Designing an antibody Fv against the rubredoxin HupI

The surface this binder covers is made of short strands, neighbouring loops, a little helix and the C-terminal tail, with hydrophobic side chains lying among charged ones. It belongs to the probable rubredoxin HupI of Rhizobium leguminosarum bv. viciae.

Target sequence: MSAFENFGKRETVSDDRMECGICWHVYDPAEGDPVWQIPPGTPFSNLTEDWRCPNCDALQSKFMRLGDGR

Starting binder: VH: QVQLVESGGGVVRPGRSLRLSCAASGFTFDDYSMNWVRQAPGKGLEWVAYITQYSEFIYYRDSVKGRFTISRDDSKNTLYLQMNSLRTEDTAVYYCARNSRVYDGRRPTGRKMDVWGLGTTVTVSS VL: DIVMTQSPLSLSVTPGEPASISCRSSQSLLNLYGYNALDWYLQKPGHSPQLLIYLASERDSGVPDRFSGSGSGTEYTLKISRVEAEDVGVYYCMQSFPLPLTFGQGTKLEIK

In silico complex, binder last:
Amino acid sequence: MSAFENFGKRETVSDDRMECGICWHVYDPAEGDPVWQIPPGTPFSNLTEDWRCPNCDALQSKFMRLGDGR
Amino acid sequence: QVQLVESGGGVVRPGRSLRLSCAASGFTFDDYSMNWVRQAPGKGLEWVAYITQYSEFIYYRDSVKGRFTISRDDSKNTLYLQMNSLRTEDTAVYYCARNSRVYDGRRPTGRKMDVWGLGTTVTVSS
Amino acid sequence: DIVMTQSPLSLSVTPGEPASISCRSSQSLLNLYGYNALDWYLQKPGHSPQLLIYLASERDSGVPDRFSGSGSGTEYTLKISRVEAEDVGVYYCMQSFPLPLTFGQGTKLEIK
């Protein structure tokens, strides 16, 4: 069984990359967001509540956790 | 080796339902977002619906919203399109297509529909 | 919705000669990464579509180098340097961002 089925997936982990479901832009905490002046090291959960996808203006609710890259 | 095969098409009267299936093989299905695209006889391509990995987000073209339901069963490597309240303008060949991420180094920069199924024909007529 | 407009809608080309197909979008397709979200597909007679070009200019795996894409913003071109018999079919441009995805009308290429 998956090591994370019941435990590790309750909240966005601070290092998780987040992918916009509309335009596929990736928010990478390691890079931050220079468009919104979000410094490197900022988890997605710590973004200001008015932050939107810099590529397509999508709401934060349209982002999904991106696990391993492929 | 990488393959998508649609099934479930047929001839039905307006107002009826059909469920299309798209069986995936040769790749890790649950890692990919998927589209349905259709083509009316003698016409061009028209995007229908999109579903993300793990079914987190779903989007439809306006003309099918509320009538069609896209879904996936990752344990069966299968994408579905439930088509209710079918209309004559829904007559088309329906294709499923896989999205692959495109990278520049480690940064994803876009997506491409690089694998398409063979299509299944839906005819809606009285 | 982004409107994609192709021209010409049909071509008749002598084998070995070049072909050029234009695609215009109703708004810029430039994404945040500096790439143009414009793809080209070929649908050969009796077949499903196949990807040729993505991000305006990148050839997909296995696509012959006689196919090239160019353009930016709202204007895009697919070129075939020397048309072969196997290139017959309908060419579609498609914007790959944002949703809904939209296609051009198609350009039918025939051998003269």

Every structure and outcome here is computed, not measured in an assay. Binder residues are marked HC for heavy chain or LC for light chain, and are numbered sequentially along each chain. Each candidate is compared with the parent, the best design up to that point.

The starting binder has no reliable pose, so the partners of HC R111 in CDR-H3 and LC L99 in CDR-L3 are unknown. I need a binder predicted to be at least as good as the parent. Does HC R111K/LC L99Y clear that bar?

Result: No, it is predicted to fall short. The candidate has no dependable pose either, so contacts cannot explain the loss.

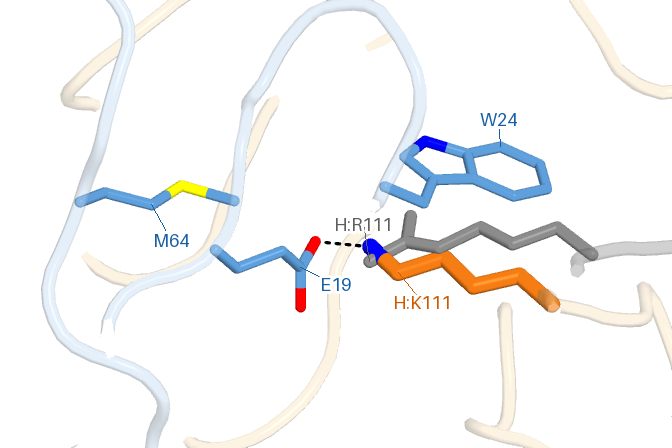
HC R111K with target E19, W24 and M64; in close-ups the old side chain is gray, the new one orange and target residues blue. Each close-up shows one of several predicted models, with close polar atoms joined by dashes; a bond that most other predictions lack is treated as absent in the text.

HC Y54 in CDR-H2 and HC R107 in CDR-H3 likewise have no known partners. What happens to predicted binding if we go with HC Y54F/R107Y?

Result: It gets weaker. The pose stays uncertain, and the effect of removing a hydroxyl cannot be separated from that of trading a charge for a ring.

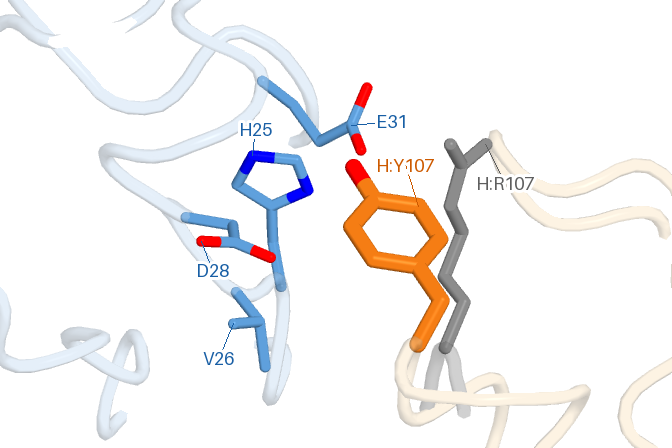
HC R107Y with target H25, V26, D28 and E31.

HC R101 sits in CDR-H3, its contacts also unresolved. Is modelled binding lower or higher after HC R101K?

Result: Neither; it is essentially the same. Lysine keeps the positive charge, but comparing two poorly placed binders says little about the position.

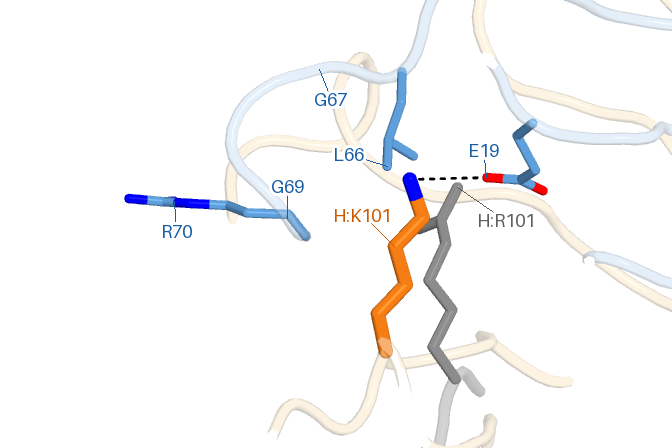
HC R101K with target E19, L66, G67, G69 and R70.

HC D31 is an acidic residue in CDR-H1 with no assignable contacts. Does the charge reversal HC D31K raise predicted binding?

Result: It does, slightly, and this candidate becomes the parent. The binder now has a credible pose. HC K31 lies against target D68 and R70, forming a salt bridge with the first and a backbone-to-backbone hydrogen bond with the second. A positive side chain probably suits target D68 better than another carboxylate does.

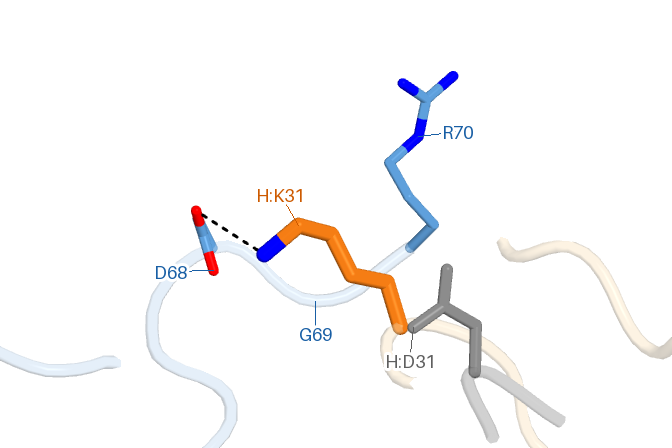
HC D31K with target D68, G69 and R70.

In this parent, HC R101 forms a salt bridge with target E19, rests against target L66 and R70, and hydrogen-bonds to the latter's backbone. Is HC R101K now expected to be at least as good as the parent?

Result: No, it falls short, and the pose becomes uncertain. Charge alone seems insufficient: arginine's broad, flat guanidinium can serve several partners in a way that lysine's amine may not.

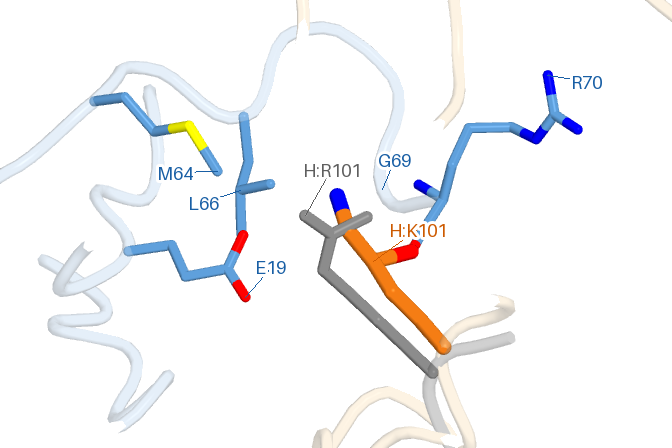
HC R101K with target E19, M64, L66, G69 and R70.

HC E56 in CDR-H2 leans on target M64, while LC L101 in CDR-L3 grazes target W24. What happens to computed binding with HC E56N/LC L101I?

Result: It weakens, and no trustworthy pose remains. The shorter asparagine or the differently branched isoleucine could disturb the fit against these hydrophobic residues, but neither is tested alone.

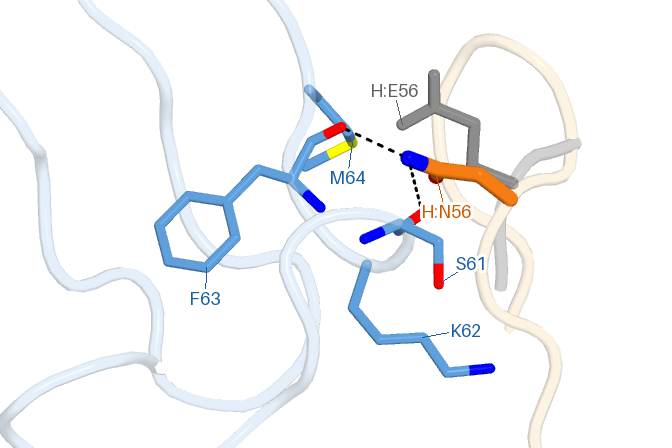
HC E56N with target S61, K62, F63 and M64, the parent overlaid on the candidate's pose.

HC Q53 in CDR-H2 makes only glancing contact with target M64, L66, G69 and R70. Is predicted binding lower or higher after HC Q53Y?

Result: Neither; it is about the same, and the parent stays. The candidate's placement is uncertain, so nothing shows that the larger ring finds useful packing.

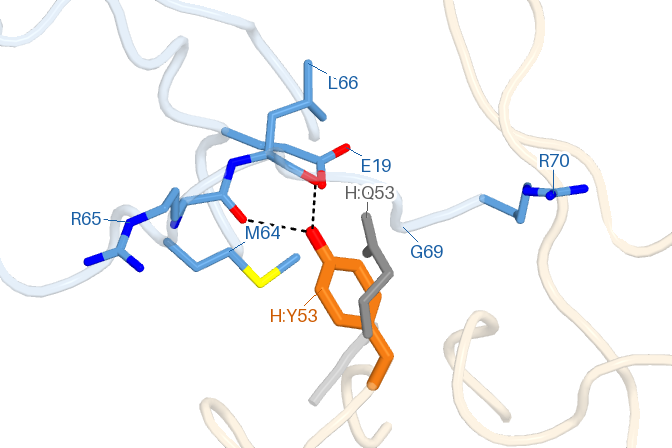
HC Q53Y with target E19, M64, R65, L66, G69 and R70.

HC Y59 in CDR-H2 sits against target I22. Does HC Y59K raise modelled binding?

Result: It doesn't; it lowers it, and the binder has no settled pose. One plausible reason is that a charged amine is a poor neighbour for a hydrophobic isoleucine.

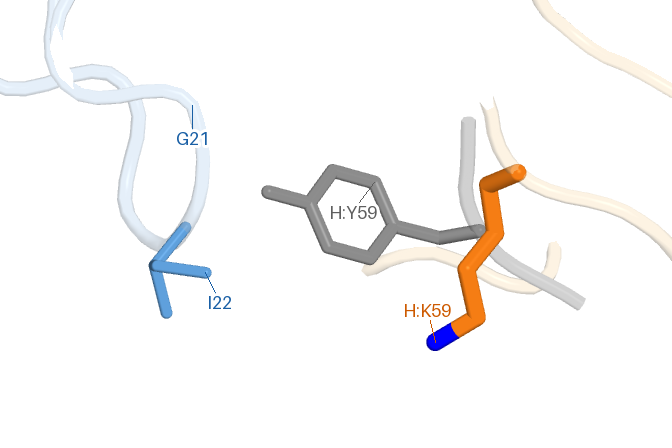
HC Y59K with target G21 and I22.

HC R101 links target E19 to target L66 and R70 in the tail. I need predicted binding that at least matches the parent's. Does HC R101D deliver it?

Result: No, it falls short, with no reliable pose. Aspartate is much shorter than arginine and would probably repel target E19.

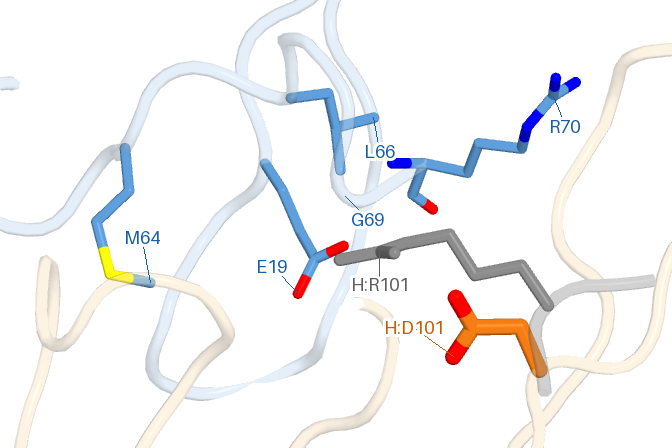
HC R101D with target E19, M64, L66, G69 and R70.

The parent still has HC Y59 against target I22. What happens to predicted binding if we go with HC Y59Q?

Result: Nothing really; it is roughly unchanged, and tyrosine is kept. HC Q59 has no lasting target contact. HC K31 shifts its packing from target R70 to G69, HC Y54 reaches target R65, and HC R101 loses its backbone-to-backbone bond with target R70. The ring thus seems dispensable, which suggests that the penalty for HC Y59K comes from the lysine itself.

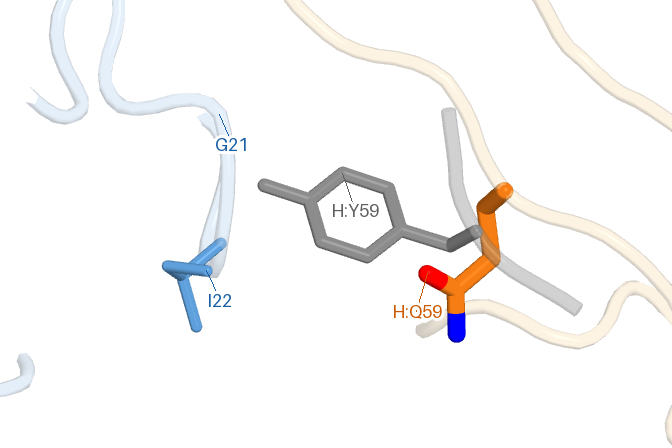
HC Y59Q with target G21 and I22.

HC R101 pairs with target E19, and HC R106, also in CDR-H3, pairs with target D28 while lying near the like charge of target R17. Is computed binding lower or higher after HC R101E/R106D?

Result: Lower, and the pose is no longer clear. Both mutations put an acid where an arginine met a target carboxylate, so repulsion is likely, though each one's share is unknown.

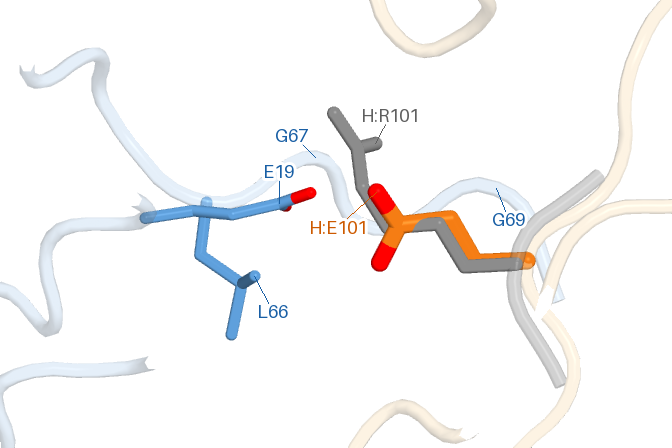
HC R101E with target E19, L66, G67 and G69, the parent overlaid on the candidate's pose.

HC R111 also forms a salt bridge with target E19, and it lies against target W24. Does HC R111H raise predicted binding?

Result: It doesn't; the prediction is flat, and the parent is kept. Histidine is mostly neutral, but its planar ring might stand in for arginine against the tryptophan. Without a dependable pose, that remains a guess.

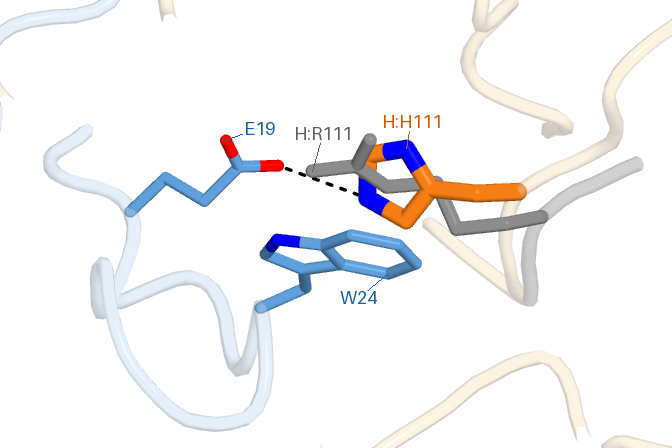
HC R111H with target E19 and W24.

HC R111 therefore still touches target E19 and W24. Is HC R111K expected to do at least as well as the parent?

Result: No, it falls short, and its pose is unresolved. Since lysine keeps the charge yet loses ground while histidine holds level, a flat group beside target W24 may matter more than charge alone.

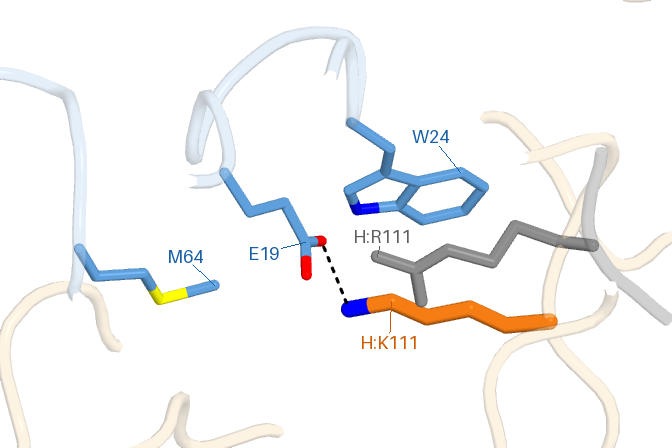
HC R111K with target E19, W24 and M64.

HC R107 only brushes target E31, and LC P98 in CDR-L3 has no consistent partner. What happens to predicted binding with HC R107Y/LC P98Q?

Result: It improves greatly, and this candidate becomes the parent. HC Y107 lies against target V26 and D28 and hydrogen-bonds to that aspartate, while LC Q98 meets target I22 and C23. Elsewhere, HC P108 settles against target L66, HC R101 bonds to the backbone of target G69, and the LC L32 backbone bonds to target N55. HC E56 loses contact with target M64, as does LC F97 with target C23.

The gain probably comes from engaging two nearly idle positions, and replacing proline may also let CDR-L3 adjust. Neither mutation can take the credit alone, particularly as HC R107Y is part of an earlier losing pair.

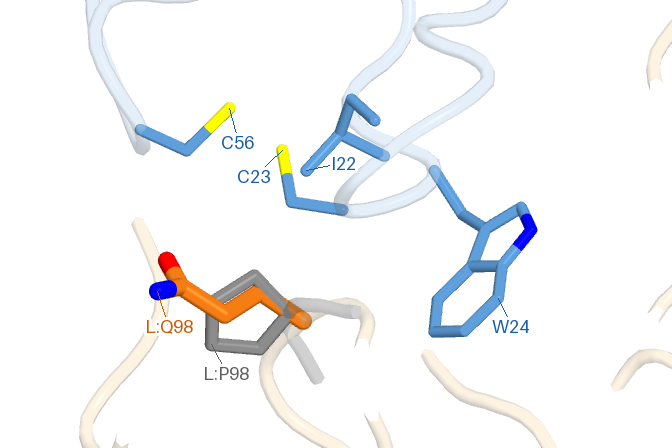
LC P98Q with target I22, C23, W24 and C56, the parent overlaid on the candidate's pose.

HC K31 holds target D68 by a salt bridge and target R70 through the backbone, while HC T52 in CDR-H2 rests on target M64. Is modelled binding lower or higher after HC K31D/T52N?

Result: Lower. HC D31 keeps the backbone bond and touches target G69 and R70, but the salt bridge is gone, and HC N52 scarcely reaches target M64. Hydrogen bonds from HC Y103 to target G69 and from HC R106 to target R17 also vanish, although HC Y54 gains contacts with target R10 and G67. The loss fits the earlier preference for lysine at HC 31, but HC T52N may contribute.

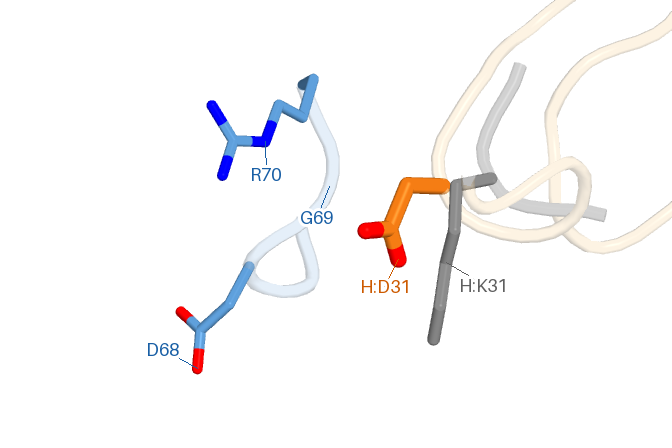
HC K31D with target D68, G69 and R70.

HC R106 forms a salt bridge with target D28 and bonds through its backbone to target R17, despite their like charges. HC R111 engages target E19 and W24. Does HC R106A/R111Q raise predicted binding?

Result: It doesn't; it lowers it. HC A106 just grazes target R17, and HC Q111 stays against target W24, but both salt bridges disappear. HC K31 also loses target D68 and its backbone bond to target R70. These losses apparently outweigh new links from HC E56 to target M64 and R65, and from LC Y33 to target H25.

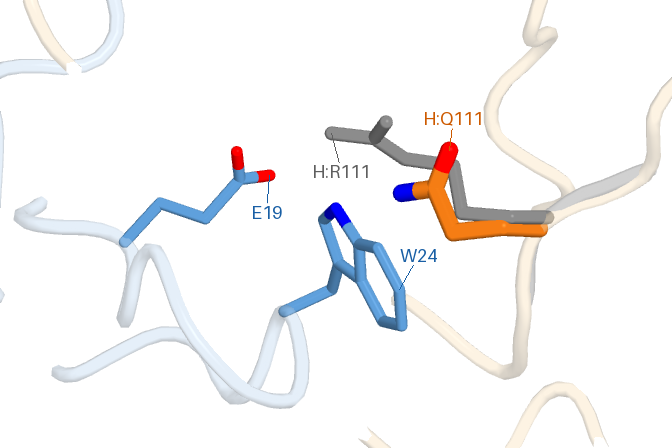
HC R111Q with target E19 and W24.

HC T28 in CDR-H1 has no stable contact, while HC Y107 covers target V26 and hydrogen-bonds to target D28. I need predicted binding at least equal to the parent's. Does HC T28D/Y107M clear that bar?

Result: Yes, it is predicted to surpass it, and both mutations are kept. HC D28 lightly touches target R70, and HC M107 retains only the packing against target V26. HC E56 regains target M64, while HC R106 loses its salt bridge to target D28. Methionine may suit the valine, and the new acid may attract target R70, but the contacts do not clearly explain the gain or assign it to either mutation.

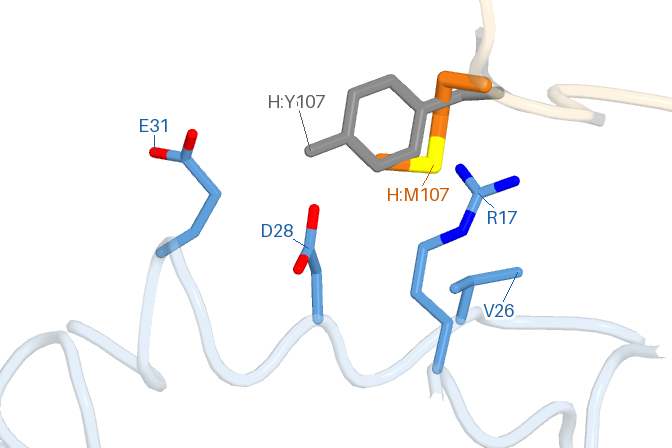
HC Y107M with target R17, V26, D28 and E31.

That candidate is the best design overall, carrying HC T28D/D31K/R107M and LC P98Q. It is predicted to bind far better than the start, with moderate confidence in the modelled interface.

Final binder: VH: QVQLVESGGGVVRPGRSLRLSCAASGFDFDKYSMNWVRQAPGKGLEWVAYITQYSEFIYYRDSVKGRFTISRDDSKNTLYLQMNSLRTEDTAVYYCARNSRVYDGRMPTGRKMDVWGLGTTVTVSS VL: DIVMTQSPLSLSVTPGEPASISCRSSQSLLNLYGYNALDWYLQKPGHSPQLLIYLASERDSGVPDRFSGSGSGTEYTLKISRVEAEDVGVYYCMQSFQLPLTFGQGTKLEIK

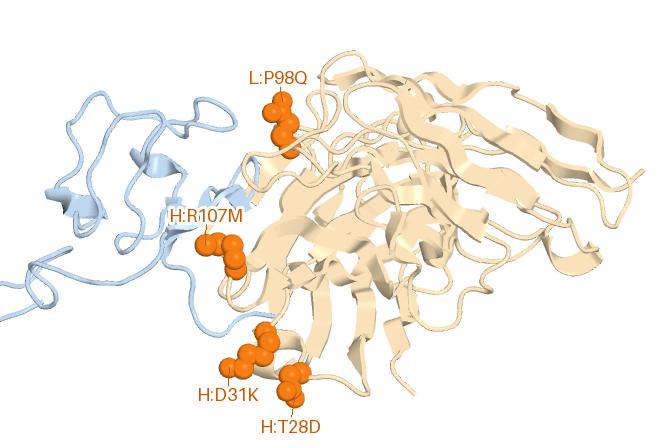
The whole final complex, with the target pale blue, the binder pale orange and side chains that differ from the start as orange spheres.

What does this target want from a binder? The predictions favor positive side chains facing its acids. The clearest case is arginine at HC 101, which spans target E19 and the tail. Lysine at HC 31, opposite target D68, brings a slight gain. HC 111, beside target E19 and W24, appears to need a flat group, with arginine and histidine faring alike.

The predictions also favor uncharged packing nearby: methionine or tyrosine at HC 107 against target V26, and glutamine at LC 98 against target I22 and C23. These choices, like aspartate at HC 28, are supported only by paired mutations. Around them in the final model, HC Y50, LC L99 and LC L101 gather at target W24, while HC T52, E56 and F57 cover target M64.

The predictions argue against acids at HC 31 or 101, lysine at HC 59, and removing the HC 106 and 111 arginines together. They also warn against treating lysine as a substitute for arginine at HC 101 or 111, where shape seems to count along with charge.